The starting design was a 94-residue helical minibinder directed against PtsN, a PTS IIA-like nitrogen regulatory protein from Psychromonas. All structures and changes in binding were computed, and none was checked by experiment.

Target sequence: MKISTLLNKDSVFCKTPCTSKKGILEKISHIAAKKLNLEAQDLFESLIAREKIGSTGVGSGIAIPHVKISSELPATAIFLQCECAIDYDAYDGNKVDILFAIFVPEDLCKEYLSALSEISQKLLDKQFLRQLRSAQTNDELFELLTI

Starting sequence: QKSKIVKKVAEELADYLEDIFANEGYDYKNKDDQKEFFDYLKKIAKRAKDSDLSSDEAMAVADLLDLFLAISTAFFSGKPNDDNVEILRKFINQ

In silico complex, binder last:
Amino acid sequence: MKISTLLNKDSVFCKTPCTSKKGILEKISHIAAKKLNLEAQDLFESLIAREKIGSTGVGSGIAIPHVKISSELPATAIFLQCECAIDYDAYDGNKVDILFAIFVPEDLCKEYLSALSEISQKLLDKQFLRQLRSAQTNDELFELLTI
Amino acid sequence: QKSKIVKKVAEELADYLEDIFANEGYDYKNKDDQKEFFDYLKKIAKRAKDSDLSSDEAMAVADLLDLFLAISTAFFSGKPNDDNVEILRKFINQ
Repeated sequence: MKISTLLNKDSVFCKTPCTSKKGILEKISHIAAKKLNLEAQDLFESLIAREKIGSTGVGSGIAIPHVKISSELPATAIFLQCECAIDYDAYDGNKVDILFAIFVPEDLCKEYLSALSEISQKLLDKQFLRQLRSAQTNDELFELLTI
Repeated sequence: QKSKIVKKVAEELADYLEDIFANEGYDYKNKDDQKEFFDYLKKIAKRAKDSDLSSDEAMAVADLLDLFLAISTAFFSGKPNDDNVEILRKFINQ
């Protein structure tokens, strides 16, 4: 399970309009619901419930919201880069401008567990973050994430 | 209530952070220290993955790794807070 295998071109969004923490999670839920043929409200409630355990803001302006989905569905991710950083209750006190939301099939939760450290290491690399934040189009962003 | 495996991971991560925060020479910006940090994280993830985990337990461990990263990132950004390490231990009781 790698960033490049979780994403396709229609799952990567550059310059996402600014909104609230709840608003961005709602947007993620609608995108994912359409791709997975699920109910957006159910996904939104699951994402909100996960945030209540503790913010998914891992630092440096990055959040990795995540939820379990049915084992019948494929592992799916949605990548958003926001026009401006939003309040996300991250422990480092930074606002978040990059969200990598991951929808994890029940039978792949152990694979996600081992992949998380590699995903986080790549996204927390300062040079890679500068490249991501400089992207001007969805295609540029997608190509950087899939190298 | 968290399982015994999840509780053990939470305590191990908290103990590691206490050791890092006590180590005056540790520098997250240093590539060698940064590599050691992520190698430790990968070691914990692999050991937990090799355990007999339910899907809920695997996601709970992933949540602990996220929290560990967030606390570590805050520390190495010049915002150390010893109380943040106790959040990992308190996670067990949620």

Binder helix 2 lay along the target helix spanning K110 to L124. Helix 3 reached the same helix through M59, V61 and A62, formed salt bridges from D63 and D66 to target R50, and extended to the target loops carrying V58 and Y91. Each new design was made from, and compared with, the best so far, called the working design.

## Design 1

Per the model, K49R+A74L+K79F probably impaired recognition of the target severely. R49 traded the lysine's salt bridge to target E111 for a hydrogen bond to S114. L74 lost the alanine's contact with target Y91, and F79 could not replace the hydrogen bond to the D92 backbone. Any of these losses may have contributed.

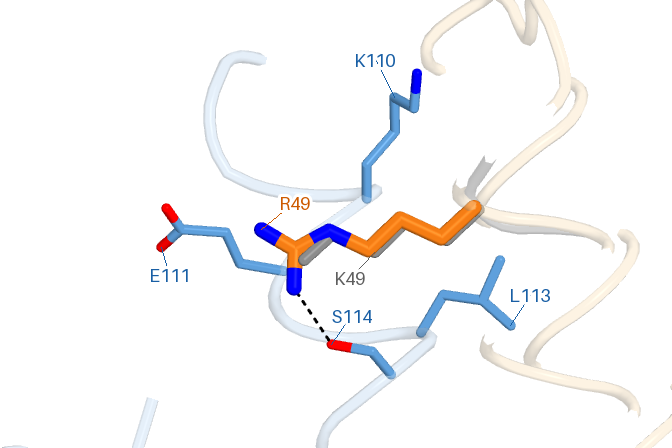
K49R beside target K110, E111, L113 and S114, with the old side chain gray, the new one orange and target residues blue. The close-ups each come from a single predicted structure, whose polar contacts are dashed; the text goes by what most predictions agree on, which may be fewer bonds.

## Design 2

On this prediction, S55A+F91Y would make binding essentially no different, and it was not retained. A55 still rested against target E106 and C109 but lost the hydrogen bonds to K68 and E106, suggesting that the serine hydroxyl added little. Binder Y91 met target I53 as the phenylalanine had.

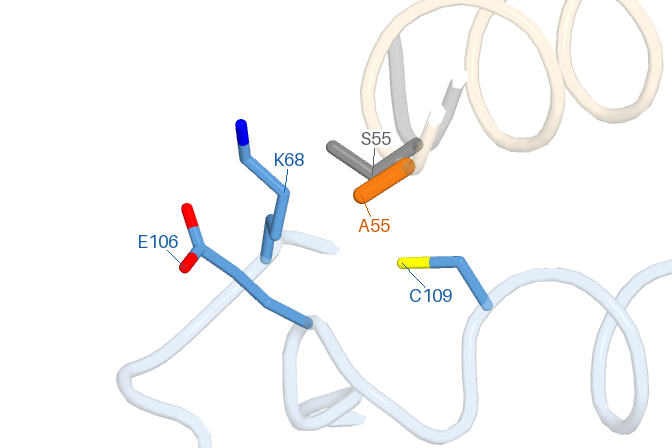
S55A with target K68, E106 and C109.

## Design 3

The D63N+L65F variant was predicted to gain affinity and became the working design. N63 replaced the salt bridge to target R50 with a hydrogen bond and kept the bond to H66. Whereas L65 had only grazed target L113 and L116, the larger F65 settled against both. Better filling of this hydrophobic patch was a plausible cause, although neither substitution was tested alone.

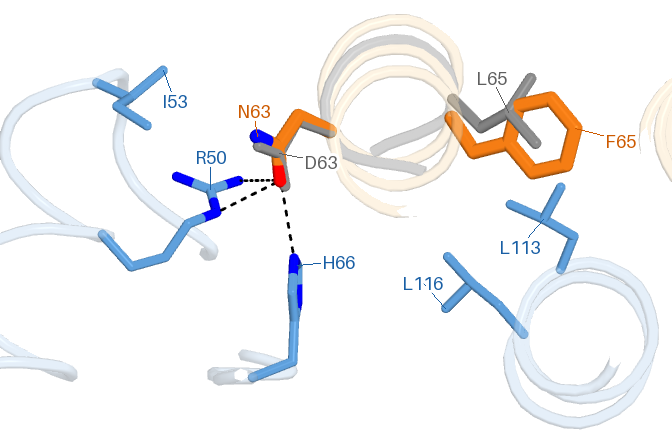
D63N and L65F with target R50, H66, L113 and L116.

## Design 4

Per the model, K42E+L69M probably impaired recognition. K42 had lain against target E118 and hydrogen-bonded to Q121; E42 did neither, perhaps repelled by E118. M69 kept its contact with target V58 but exchanged S120 for L124.

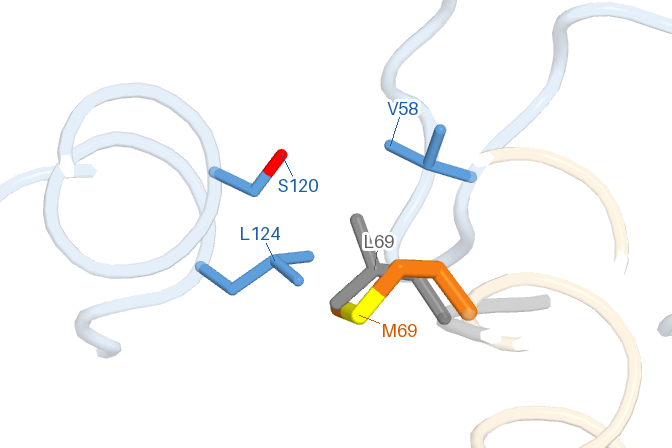
L69M with target V58, S120 and L124.

## Design 5

On this prediction, Q34E+F38M+K49R would weaken binding. The F38 ring had spanned target S120, Q121 and L124, whereas M38 reached only Q121. R49 lost the backbone hydrogen bond to target K110, and E34 gave up a marginal contact with L124.

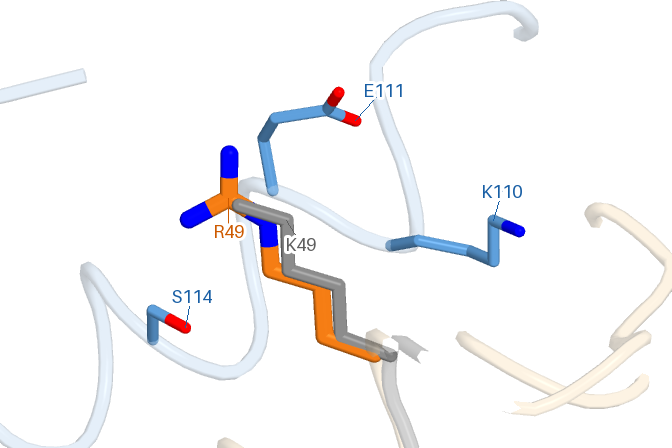
K49R with target K110, E111 and S114.

## Design 6

The V61Y variant was expected to lose much affinity. Y61 still touched target L113, but binder F38, L41 and K49 lost contacts with target S120, S117 and K110, respectively. The bulky ring probably did not fit the valine's space and displaced helix 2.

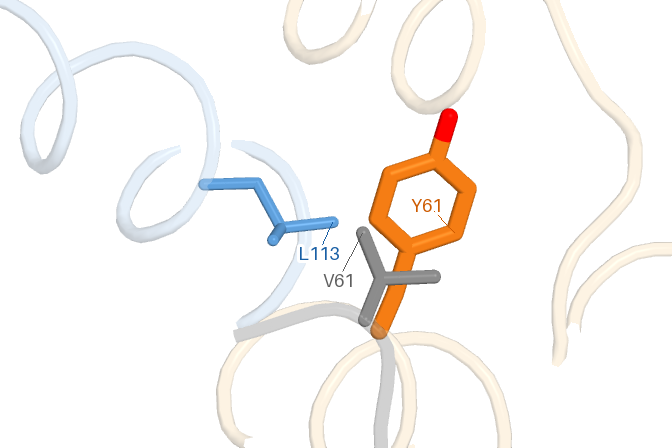
V61Y with target L113.

## Design 7

Per the model, K49E probably enhanced recognition, and it joined the working design. E49 stayed against target K110 and E111, exchanging a backbone hydrogen bond to K110 for a hydrogen bond to S114. An acid may have suited the neighboring K110, but it also lay near the like-charged E111, so the contacts explained the gain only partly.

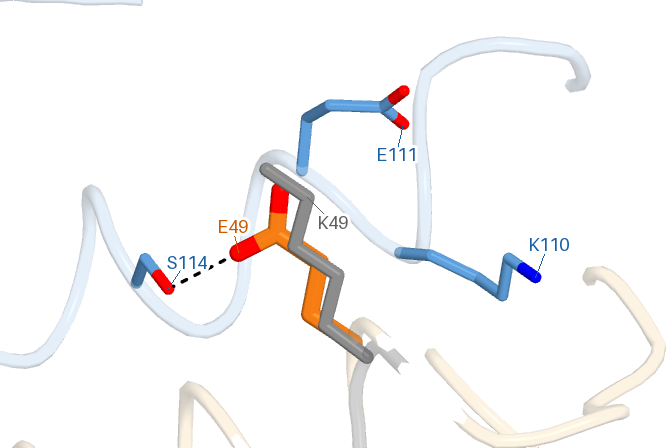
K49E with target K110, E111 and S114.

## Design 8

On this prediction, L53I+S77Q would leave binding about the same, and it was set aside. Binder I53 leaned on target K110 just as the leucine had. Q77 added a hydrogen bond to target N94, with no evident net benefit.

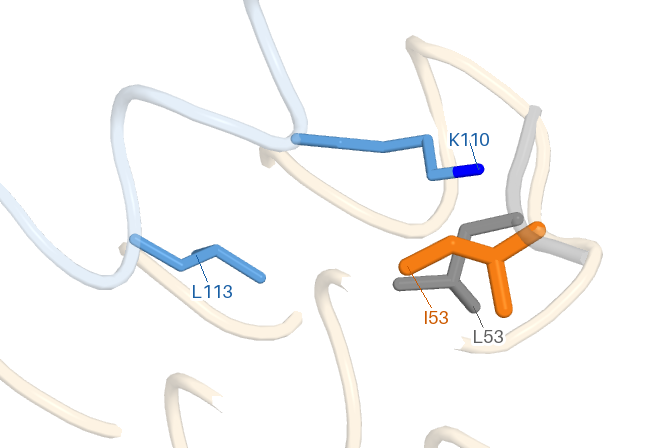
L53I with target K110 and L113.

## Design 9

The K42P+E49Y+L53E variant was predicted to lose affinity sharply. It could not be placed reliably on the target, so its contacts were unknown. Proline may have disrupted helix 2, and all three replaced side chains had touched the target.

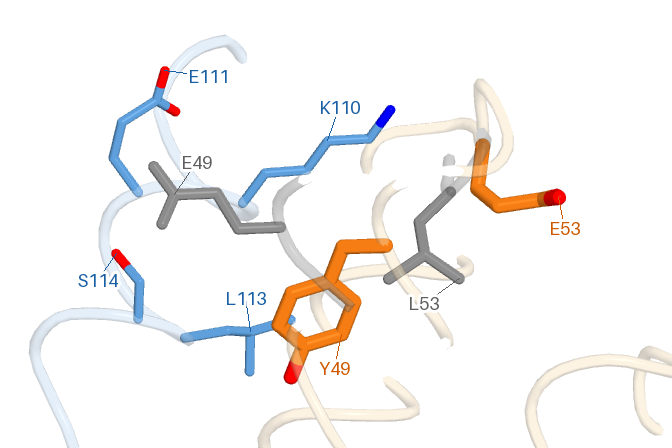
E49Y and L53E with target K110, E111, L113 and S114.

## Design 10

Per the model, L41V+E49D+A58L probably impaired recognition greatly. The shorter D49 no longer reached target E111 or S114, while V41 still met S117. L58 added bulk against target C109 and K110 without finding new partners. Crowding there might explain why binder S51 lost its backbone hydrogen bond to K110.

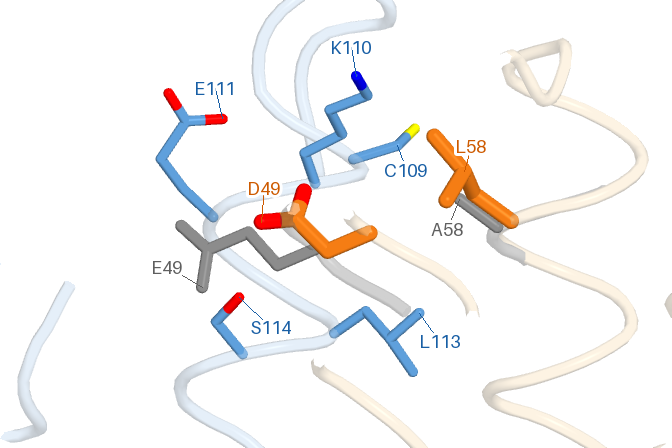
E49D and A58L with target C109, K110, E111 and S114.

## Design 11

On this prediction, L53V+F65L+A74L would make binding weaker. Restoring leucine at position 65 kept the contact with target L116 but lost L113, consistent with a useful role for the ring. V53 and L74 retained their predecessors' partners, target K110 and D92.

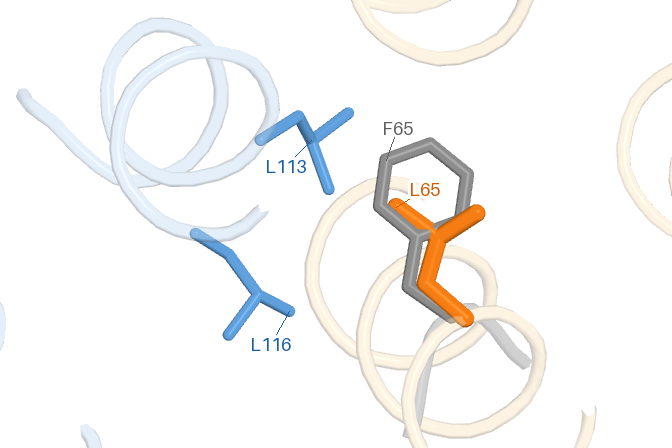
F65L with target L113 and L116.

## Design 12

The L41V+I87E variant was expected to lose affinity. The shorter V41 only brushed target S117, which the leucine had contacted firmly. Neither residue at position 87 engaged the target consistently, although a charge there may have disturbed the binder's own fold.

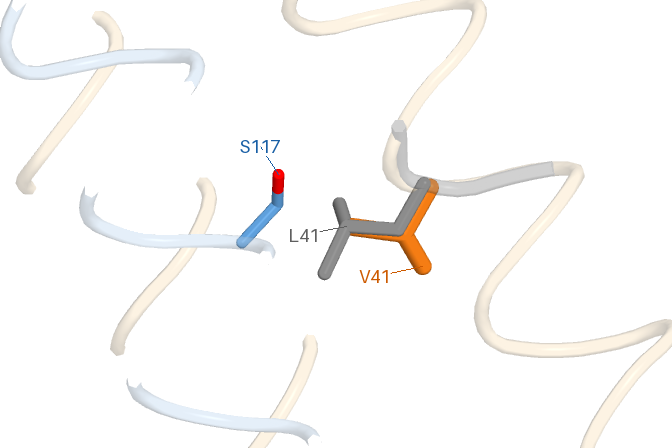
L41V with target S117.

## Design 13

Per the model, A45N+E49L+F91L probably impaired recognition markedly. N45 added a hydrogen bond to the backbone of target L113, but L49 could not hydrogen-bond to S114, and L91 lost touch with target I53. Binder F38, L41 and K42 also lost or changed contacts, suggesting that helix 2 had shifted, possibly to accommodate the larger residue at 45.

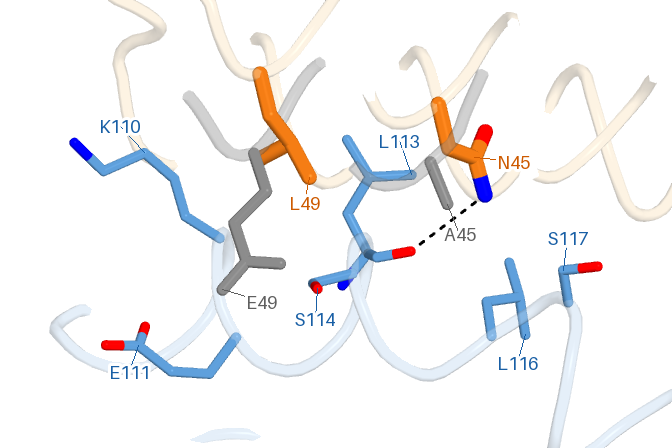
A45N and E49L with target K110, E111, L113 and S114.

## Design 14

On this prediction, V61Q+F65M+N84K would reduce binding. Q61 and M65 preserved the contacts with target L113 and L116, M65 also reached S117, and K84 skimmed target Y91. Lost contacts therefore did not explain the result; a polar amide and a flexible chain may have suited the leucine patch less well.

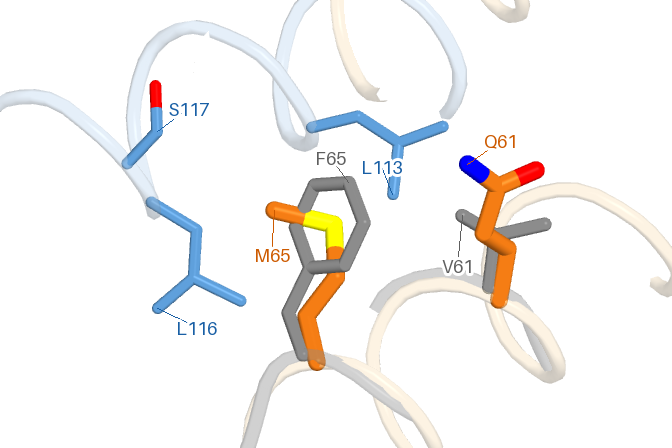
V61Q and F65M with target L113, L116 and S117.

## Design 15

The K35N variant was predicted to keep roughly the affinity of the working design and was not adopted. N35 hydrogen-bonded to target Q121, where the lysine had made no lasting contact. Binder K42 already bonded to Q121, so a second partner may have added little.

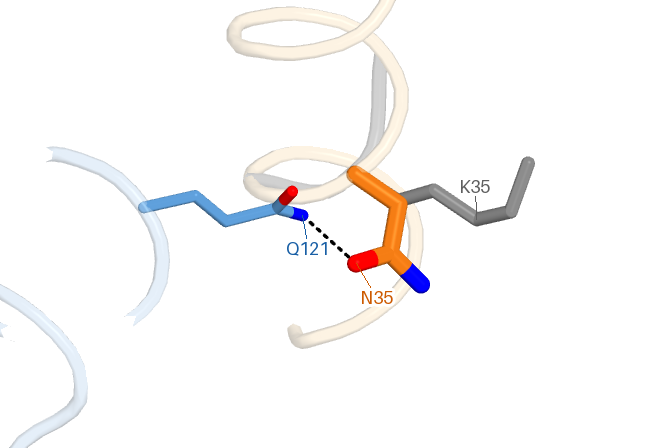
K35N with target Q121.

## Design 16

Per the model, K35N+D66I+D83A probably enhanced recognition, and all three substitutions were carried forward. N35 again bonded to target Q121. I66 gave up the salt bridge to target R50 but nestled among T56, V58, H66 and L116, whereas the aspartate had touched only V58 of these. A83 scarcely reached target Y91, yet the flanking binder residues D82 and N84 gained backbone hydrogen bonds to it. Because K35N alone had been neutral, the gain probably involved burial of I66, the adjusted loop, or both.

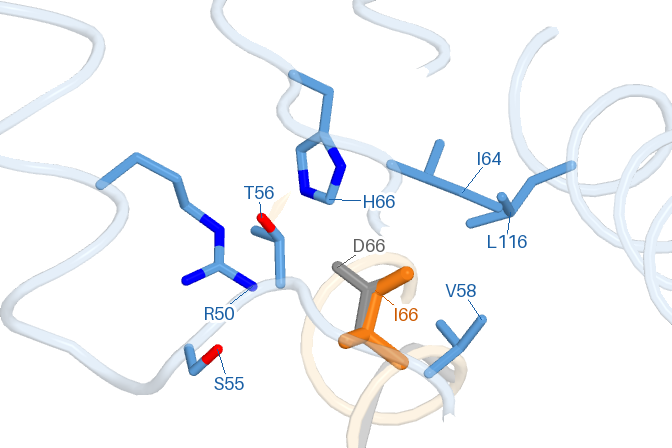
D66I with target R50, T56, V58, H66 and L116.

## Design 17

On this prediction, T73V would make little difference to binding, and threonine was kept. V73 lost the hydrogen bond to the backbone of target V58, stayed against G59 and gained a contact with D92. These changes may have offset each other.

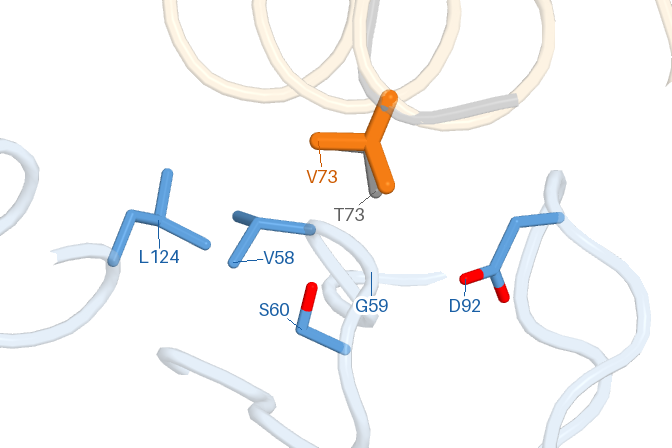
T73V with target V58, G59 and D92.

## Final design

Design 16 was the best overall, carrying K35N+K49E+D63N+L65F+D66I+D83A. Its interface was modelled with confidence, and its predicted binding was far stronger than that of the starting design.

Final sequence: QKSKIVKKVAEELADYLEDIFANEGYDYKNKDDQNEFFDYLKKIAKRAEDSDLSSDEAMAVANLFILFLAISTAFFSGKPNDANVEILRKFINQ

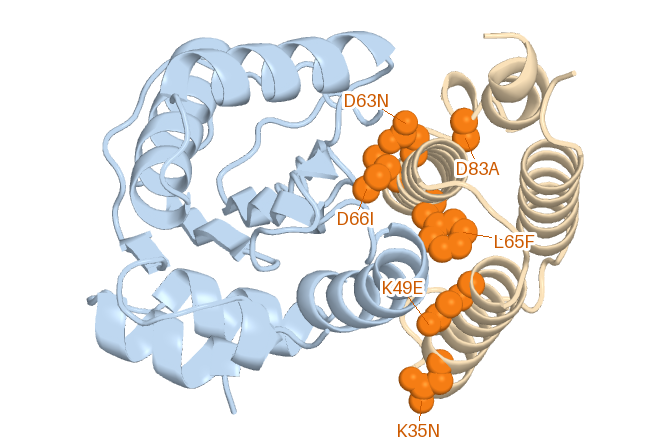
The final complex, with the target pale blue, the binder pale orange and side chains that differ from the start shown as orange spheres.

The predictions favored a hydrophobic center on binder helix 3: compact V61 and aromatic F65 against the target's L113/L116 patch, and I66 in the pocket beside target V58 and H66. Neutral N63 served as a hydrogen-bonding partner for target R50 and H66, and salt bridges to R50 appeared dispensable.

On helix 2, the favored residues were aromatic F38 across target S120 to L124, L41 against S117, K42 beside E118 and Q121, and glutamate at 49 near K110 and S114. Binder positions 55 and 73 tolerated the loss of a hydroxyl, while extra peripheral hydrogen bonds brought no clear gain by themselves.

The clearest feature to avoid was a bulky ring at binder position 61. On the weaker evidence of combined substitutions, the predictions also disfavored enlarging A45, A58 or A74, shortening L41, replacing the rings at 38 or 65, and placing an acid or proline at 42.